# Minibinder design against a Sphingomonas N-acetyltransferase

The target is UDP-4-amino-4,6-dideoxy-N-acetyl-beta-L-altrosamine N-acetyltransferase from Sphingomonas.

Target sequence: MREEDRARVLLWRNAPEVRRYMYDQDEIGLDQHRRWFAAVEADAKRHALIAETLAGPIGFVNIAELHPGVASWGFYVVPGSPQGTGALLGDAALRHAFDVLRLHKLCGEALACNERSVRFHARLGFRDEGTLRAHRLVDGVYRDVRCFGLLAEEWRARQ

Starting binder sequence: MIRLRREIKIKGRTFYVYSYASEKDKNKNRPPPGYVLSENEVITFKPGSSLEEVLEYLRKKLDR

Folding the sequences together gives this model.
């Protein structure tokens, strides 16, 4: 990850429309962000990627291995991106997870109030795996978290 | 076309790993799935090569 990439990701992460649906809604400082990336780059089980087109970077993908062959994922798109950009980024991330990293299962989660993310996971073929009740303290309220899973065989059957 | 890029450093050299969207590419000019480009050369691997297999190859190549 180049320094200019880290700076861009920090800006995207701190944009209001991205922060609104994060578990930690506070702005992230530069030093905190640099330490986070340094830890990710030192960890063979953590994968940080820049999504880009010929016109430049459009998003960020994070995939973190939880158990052998099983990882969690998250991503966000540059604020103001055209409609449909998230779907293309999601498709590329799933391909990376299953074809490049050879994962068995990819897990996602979203605040239950994040209806866009919930529908997005369903559209990509994730199965609903339950709700963690009052699981995250966000803006002074303990909120439900919806959990999703996608097996490699399920993803390949949809290709 | 959207691609994912990650940077890997092996023995002081920088390599880029690219992944492409799942949409089919009908053009012969598109790189094959799951491949690594170095700053100095293009390395093509068999379809289905894992990242670990590619990293092992690069490490051995640089050991001389």
């Amino acid at each position: 990850m180049r320094e200019e990439d880290r700076a861009r990701v920090l800006l995207w992460r701190n944009a209001p429309e991205v922060r609104r649906y994060m578990y930690d809604q506070d702005e992230i400082g530069l030093d905190q962000h640099r330490r986070w990336f340094a830890a990710v780059e030192a960890d063979a089980k953590r994968h940080a990627l820049i999504a880009e087109t010929l016109a430049g970077p459009i998003g960020f993908v994070n995939i973190a291995e939880l158990h052998p062959g099983v990882a969690s994922w998250g991503f966000y798109v540059v604020p103001g991106s055209p409609q449909g950009t998230g779907a293309l980024l999601g498709d590329a991330a799933l391909r990376h997870a299953f074809d490049v990293l050879r994962l068995h299962k990819l897990c996602g989660e979203a605040l239950a109030c994040n209806e866009r993310s919930v529908r997005f996971h369903a559209r990509l073929g994730f199965r609903d795996e339950g709700t963690l009740r009052a699981h995250r303290l966000v803006d002074g309220v303990y909120r439900d978290v919806r959990c999703f899973g996608l097996l490699a065989e399920e993803w390949r059957a949809r290709q | 076309m959207i691609r994912l890029r990650r940077e890997i450093k092996i023995k002081g050299r920088t390599f880029y790993v690219y992944s492409y969207a799942s949409e089919k590419d009908k053009n012969k000019n598109r790189p094959p799935p799951g491949y690594v480009l170095s700053e100095n050369e293009v390395i093509t691997f068999k379809p289905g090569s894992s990242l670990e297999e590619v990293l092992e190859y690069l490490r051995k190549k640089l050991d001389r």

All structures and binding effects here are computed, and none has been tested experimentally.

## Strand 1 and the target's sheet and helix

Step 1 changes the binder's glutamate 7 to lysine, alanine 21 to tyrosine and proline 31 to arginine. Glu7 hydrogen-bonds to the target's Met1 backbone, Ala21 grazes the helix around target Ala92, and Pro31 has no lasting contact. The variant is predicted to associate less readily than the starting design, which remains the current lead. It cannot be placed reliably, so contacts offer no explanation.

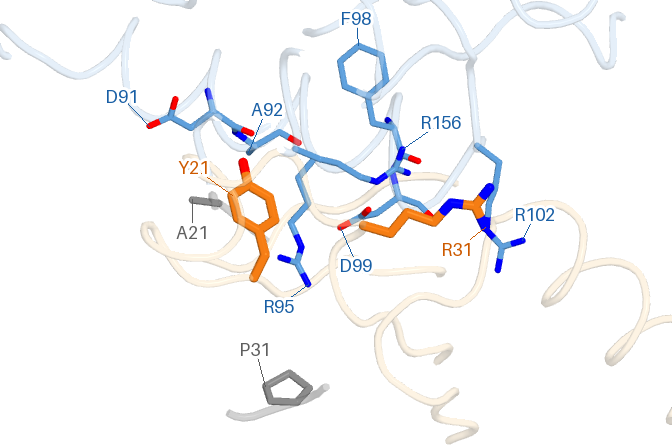
Alanine 21 to tyrosine and proline 31 to arginine on the earlier pose, old side chains gray and new orange, with target Ala92, Arg95 and Asp99 in blue. Throughout, dashed lines are the polar contacts of just the one model drawn; some don't hold up in repeat predictions, and the text doesn't count them.

Step 2 changes arginine 5 to proline and arginine 6 to phenylalanine. Arg5 pairs backbones with target Ile50 and forms salt bridges with target Asp5 and Glu52, while Arg6 contacts target His47 and Leu49. The modeled grip is less firm than the lead's. No dependable pose emerges; proline lacks an amide hydrogen and may disrupt the strand pairing.

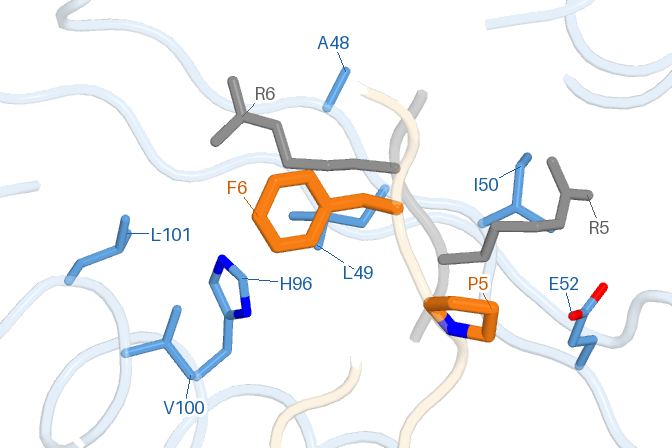
Arginine 5 to proline and arginine 6 to phenylalanine on the earlier pose, with target Leu49, Ile50 and Glu52.

Step 3 changes isoleucine 2 to tyrosine and leucine 4 to phenylalanine. Ile2 rests against target Ile58 and Leu88, and Leu4 among target Leu49, Ala51, Val61, Ala92 and Ala93. The predicted effect on binding is unfavorable. Placement becomes uncertain, perhaps because rings are too bulky between the target's sheet and helix.

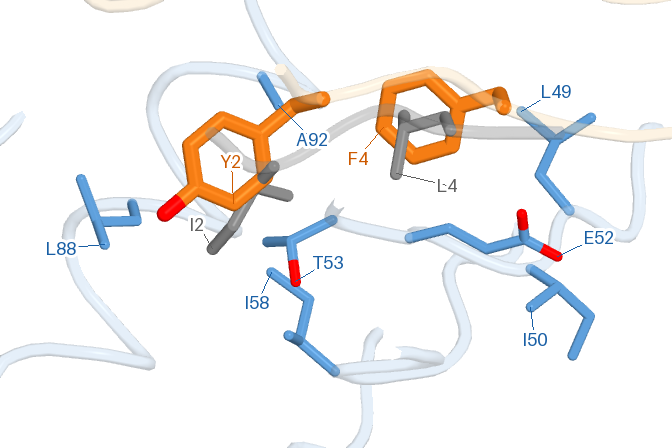
Isoleucine 2 to tyrosine and leucine 4 to phenylalanine, with target Leu49, Ile58 and Leu88.

Step 4 changes alanine 21 to tyrosine, valine 54 to isoleucine and lysine 61 to tyrosine. Only Ala21 reaches the target, lightly. The computed association is stronger, and this variant becomes the current lead. Tyr21 lies against target Ala92, Arg95 and His96 and hydrogen-bonds to that histidine. It plausibly contributes by covering surface that alanine leaves open, although the two substitutions away from the interface may also matter.

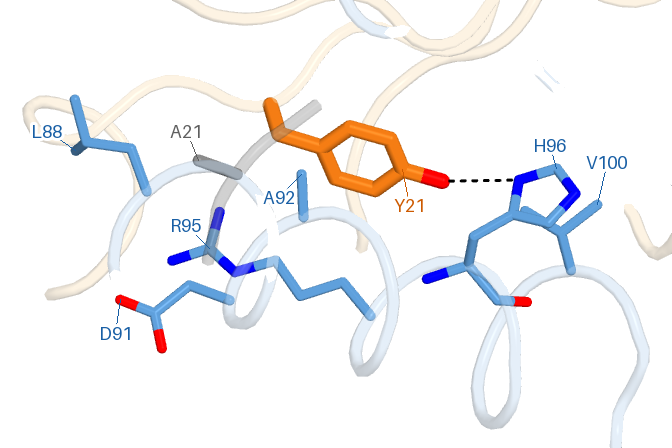
Alanine 21 to tyrosine, with target Ala92, Arg95 and His96.

## Around the target's Glu41, His47 and His96

Step 5 changes arginine 6 to lysine and glutamate 7 to leucine. Arg6 hydrogen-bonds to target His47, and Glu7 to target Met1 while sitting near the like-charged target Glu41. The complex is expected to be looser than the lead's. Its geometry is unresolved; losing those hydrogen bonds is one possible cause.

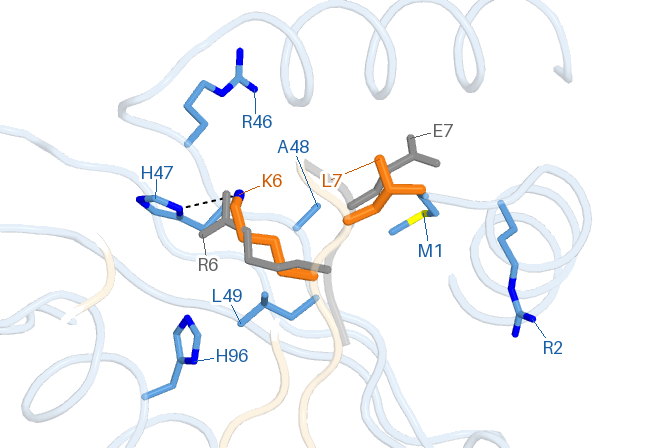
Arginine 6 to lysine and glutamate 7 to leucine, with target Met1, His47 and Leu49.

Step 6 changes glutamate 7 to lysine, beside target Glu41, and glycine 34 to isoleucine, where there is no stable contact. The pair is predicted to strengthen the association and is carried forward. Lys7 forms a salt bridge with target Glu41, and Ile34 meets target Val100. Turning repulsion into attraction probably helps, as may the nonpolar contact. Lys7 and Tyr21 both appeared in step 1, so the accompanying substitutions evidently matter.

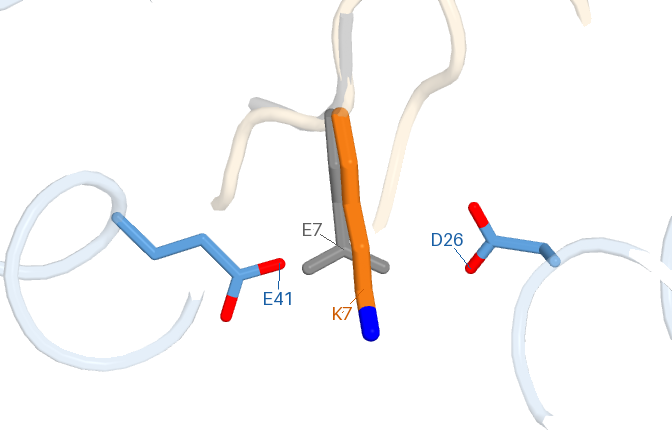
Glutamate 7 to lysine, with the old binder laid onto the new pose near target Asp26 and Glu41.

Step 7 changes arginine 6 to glutamine and serine 19 to valine. Arg6 contacts target His47 and Leu49, while Ser19 skims target His96. The variant is modeled to associate more readily and becomes the current lead. Gln6 keeps arginine's contacts, hydrogen bond included, and Val19 settles against target His96, though Ile34 loses target Val100. Valine may help by favoring a strand and offering the ring a nonpolar surface.

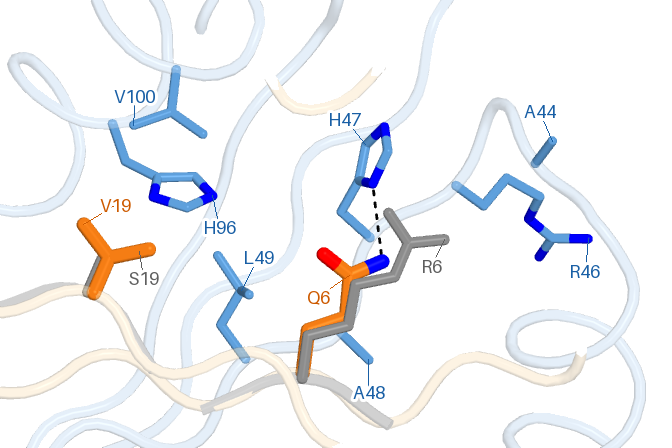
Arginine 6 to glutamine and serine 19 to valine, with target His47, Leu49 and His96.

Step 8 changes tyrosine 21 to phenylalanine, leucine 51 to isoleucine and glutamate 53 to serine. Tyr21 hydrogen-bonds to target His96, Leu51 contacts target Val100 and Leu101, and Glu53 brushes target Arg102. The predicted grip is less firm, so the lead stands. Ile51 retains leucine's contacts, but Phe21 loses the hydrogen bond and its contact with target Ala92. This implicates the missing hydroxyl without isolating it.

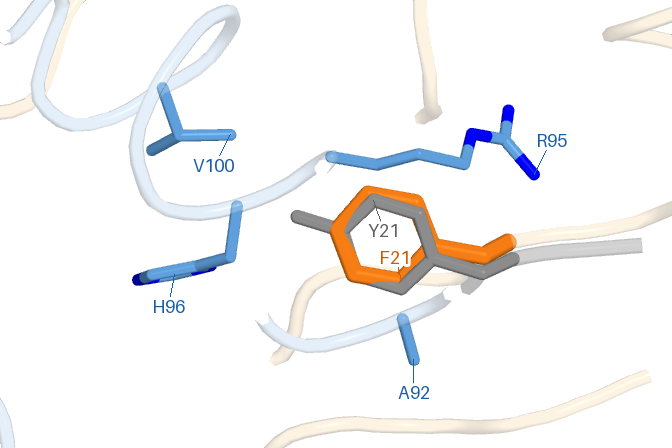
Tyrosine 21 to phenylalanine, with target Ala92, Arg95 and His96.

## The edges of the interface

Step 9 changes tyrosine 16 to glutamine, serine 49 to valine and leucine 51 to tryptophan. Tyr16 leans on target Arg2, Ser49 grazes the end of the target helix, and Leu51 shares a backbone hydrogen bond with target Val100. The computed effect is roughly neutral, and the lead is retained. Trp51 keeps that bond and also reaches target His47, while Gln16 disengages, so gains and losses may cancel.

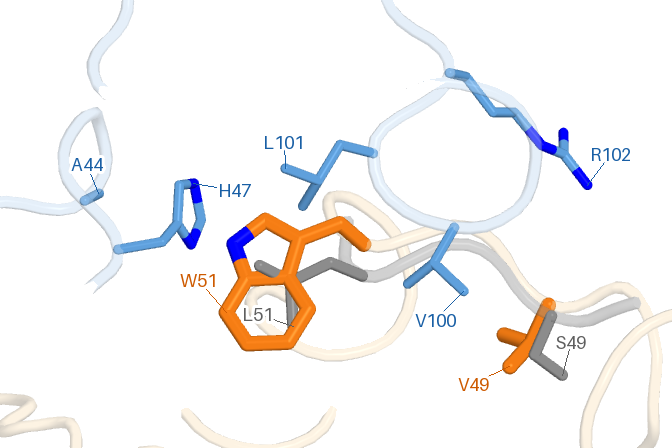
Leucine 51 to tryptophan and serine 49 to valine, with target His47, Val100 and Arg102.

Step 10 changes isoleucine 2 to tyrosine and arginine 3 to glutamine. Ile2 nestles among target Ile58, Leu88 and Ala92, and Arg3 holds target Glu52 through backbone and charge. The modeled association is far weaker than the lead's, with no trustworthy pose. Crowding by tyrosine would fit step 3 too, and glutamine cannot form the salt bridge.

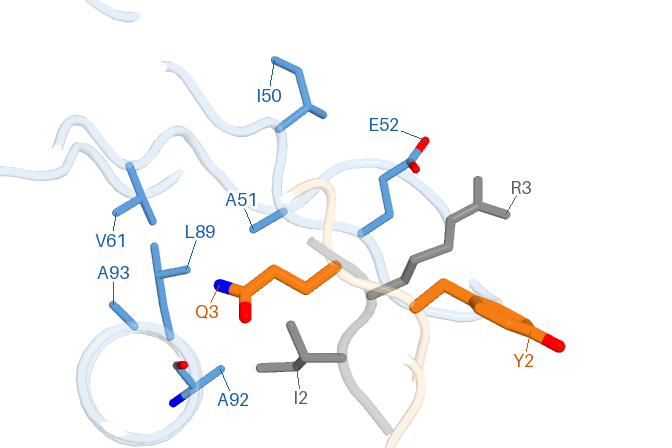
Isoleucine 2 to tyrosine and arginine 3 to glutamine on the earlier pose, with target Glu52 and Ala92.

Step 11 changes asparagine 27 to serine, at a position in binder helix 1 with no persistent target contact. The complex is predicted to be tighter, making this the current lead. Ser27 is equally detached, so contacts do not explain the gain.

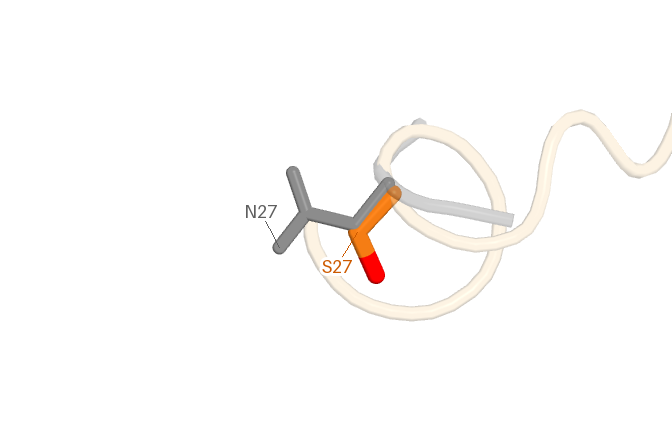
Asparagine 27 to serine, with the old binder laid onto the new pose and no target residue nearby.

Step 12 changes asparagine 40 to isoleucine, at a loop position that does not regularly meet the target. This weakens the computed association and is dropped. Ile40 gains no contact and the cause is unclear, though asparagine generally suits turns better.

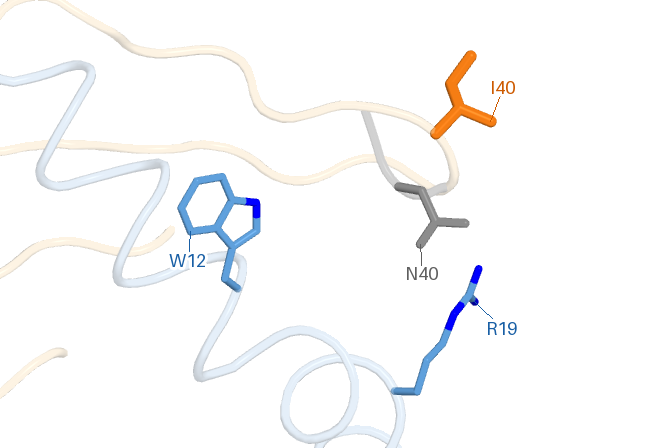
Asparagine 40 to isoleucine, with target Trp12 and Arg19.

Step 13 changes glutamate 39 to aspartate and serine 49 to alanine. Only Ser49 reaches the target, faintly, at Asp99, Val100 and Arg102. The variant is expected to associate about as readily as the lead and is not adopted. Asp39 stays free and Ala49 marginal, suggesting that little depends on either substitution.

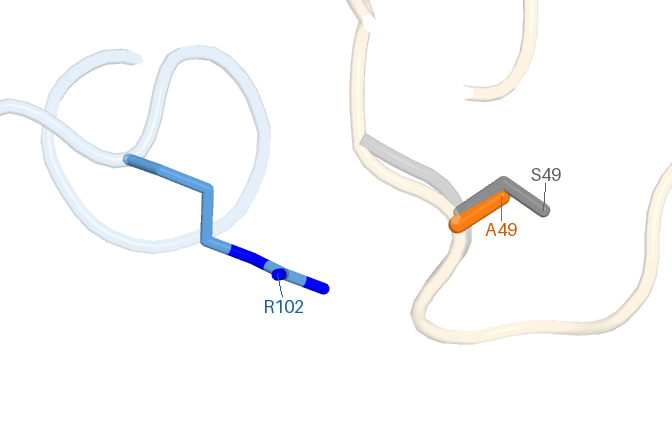
Serine 49 to alanine, with target Arg102.

Step 14 changes threonine 44 to aspartate and serine 50 to threonine. Thr44 skims target Glu4 and Arg8, and Ser50 rests on target Arg102. The modeled grip is about as firm, leaving the lead unchanged. Thr50 preserves the packing, while binder Gly48 loses its backbone hydrogen bond to that arginine, apparently at little cost.

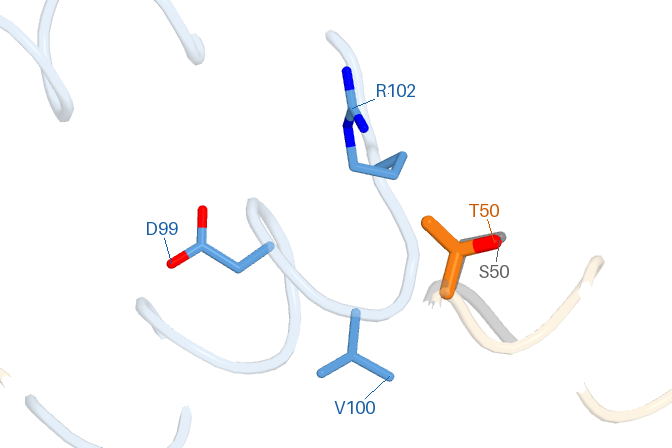
Serine 50 to threonine, with target Asp99, Val100 and Arg102.

## The binder's strands and helix 1

Step 15 changes lysine 9 to proline, tyrosine 20 to isoleucine and aspartate 25 to proline. The originals lightly touch target Glu41, Leu11 and Arg95, respectively. The predicted effect is strongly unfavorable. The binder shifts, and its Lys26 loses both a salt bridge to target Asp91 and contact with target Arg95. Prolines in a strand and a helix may distort the fold.

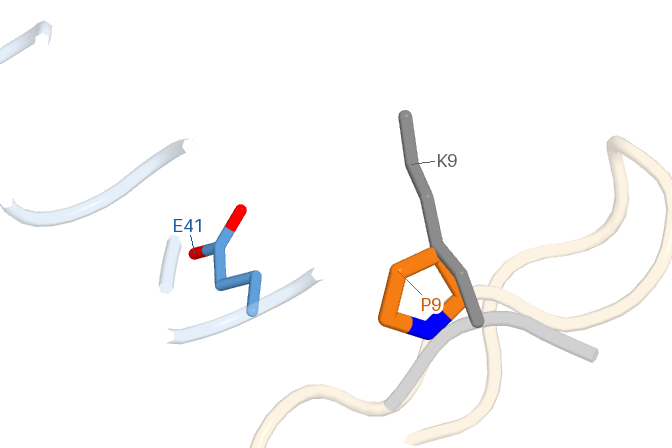
Lysine 9 to proline, with target Glu41.

Step 16 changes tyrosine 18 to methionine, tyrosine 20 to phenylalanine and glutamate 41 to tyrosine. The original tyrosines graze target Val18 and Leu11, and the binder's Glu41 has no regular target partner. The computed association is much weaker than the lead's. No reliable pose results, and such light contacts do not explain the loss.

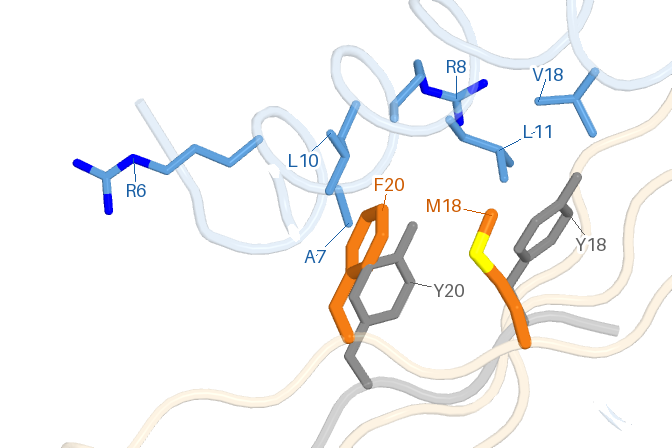
Tyrosine 18 to methionine and tyrosine 20 to phenylalanine on the earlier pose, with target Leu11 and Val18.

Step 17 changes arginine 5 to isoleucine and proline 32 to methionine. Arg5 engages target Ile50 and Glu52, while Pro32 brushes target Val100. The complex is expected to be far looser than the lead's and cannot be placed with confidence. As in step 2, removing Arg5's salt bridge may contribute.

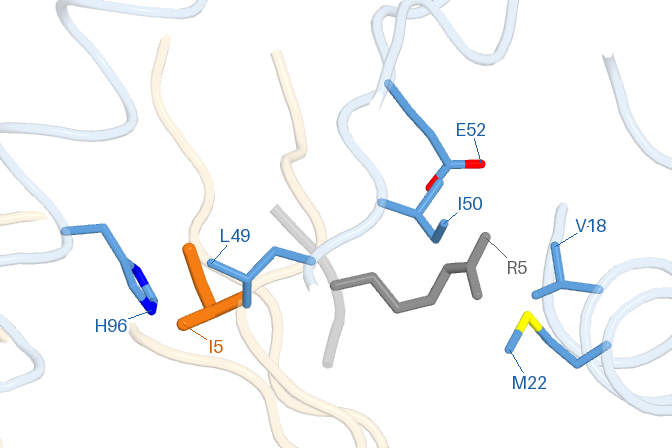
Arginine 5 to isoleucine on the earlier pose, with target Ile50 and Glu52.

Step 18 changes tyrosine 16 to lysine, aspartate 25 to alanine and glutamate 41 to leucine. Tyr16 now skims target Met22, Asp25 grazes target Arg95, and binder Glu41 remains unengaged. The substitutions greatly weaken the predicted association and are discarded. Lys16 only just reaches the like-charged target Arg2, and Gln6 loses its packing against target His47. Binder Lys26 again loses its salt bridge, hinting that Asp25 helps position helix 1.

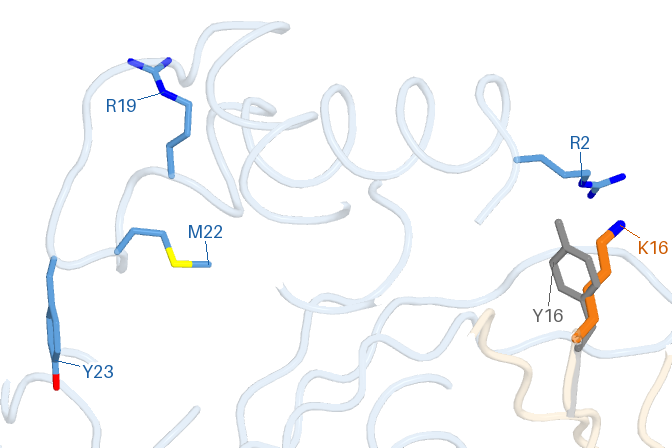
Tyrosine 16 to lysine, with target Arg2 and Met22.

Step 19 changes arginine 3 to methionine, glutamine 6 to phenylalanine and glutamate 39 to alanine. Arg3 pairs with target Glu52, Gln6 hydrogen-bonds to target His47, and Glu39 has no lasting contact. The variant is modeled to associate less readily than the lead. Met3 keeps the backbone pairing without the salt bridge. Phe6 trades target His47 for target His96, which binder Val19 no longer packs against. The lost polar interactions are a plausible cause.

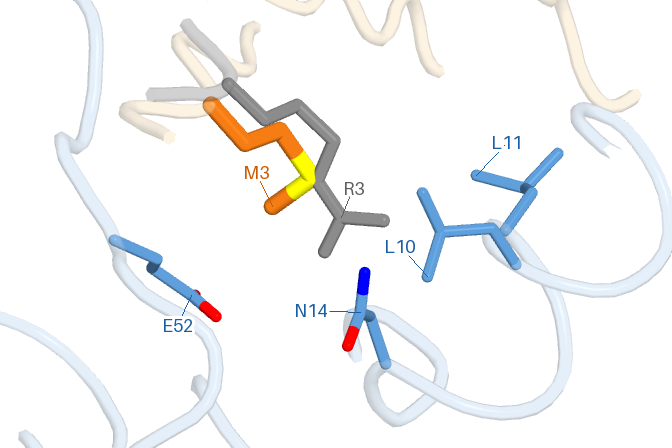
Arginine 3 to methionine, with target Leu11, Asn14 and Glu52.

## The whole interface

The best design is the lead from step 11, predicted to bind far better than the start, with a confidently modeled interface. It carries Gln6, Lys7, Val19, Tyr21, Ser27, Ile34, Ile54 and Tyr61.

Final binder sequence: MIRLRQKIKIKGRTFYVYVYYSEKDKSKNRPPPIYVLSENEVITFKPGSSLEEILEYLRKYLDR

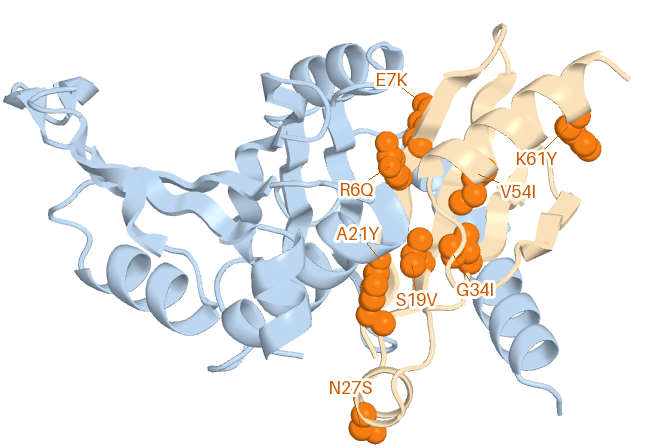
The final complex, target pale blue and binder pale orange, with side chains that differ from the start as orange spheres.

The predictions favor a binder whose first strand pairs backbones with target Ile50 and Glu52. Along it, they favor aliphatic side chains at positions 2 and 4, arginines at 3 and 5 for target Glu52, a hydrogen-bonding glutamine at 6 for target His47, and a positive charge at 7 for target Glu41.

Against the target helix, they favor a small nonpolar residue at 19 and tyrosine at 21 around target His96, with lysine at 26 for target Asp91. Position 51 holds target Val100 through its backbone and appears to accept different hydrophobic side chains, while 49 and 50 tolerate small alternatives.

They disfavor variants with aromatic rings at 2, 4 or 6, uncharged residues at 3 or 5, prolines in strand 1 or helix 1, replacement of Tyr20 or Asp25, or isoleucine at 40. Only Ser27 and Ile40 are tested alone, so the other preferences are inferences from modeled contacts and grouped substitutions.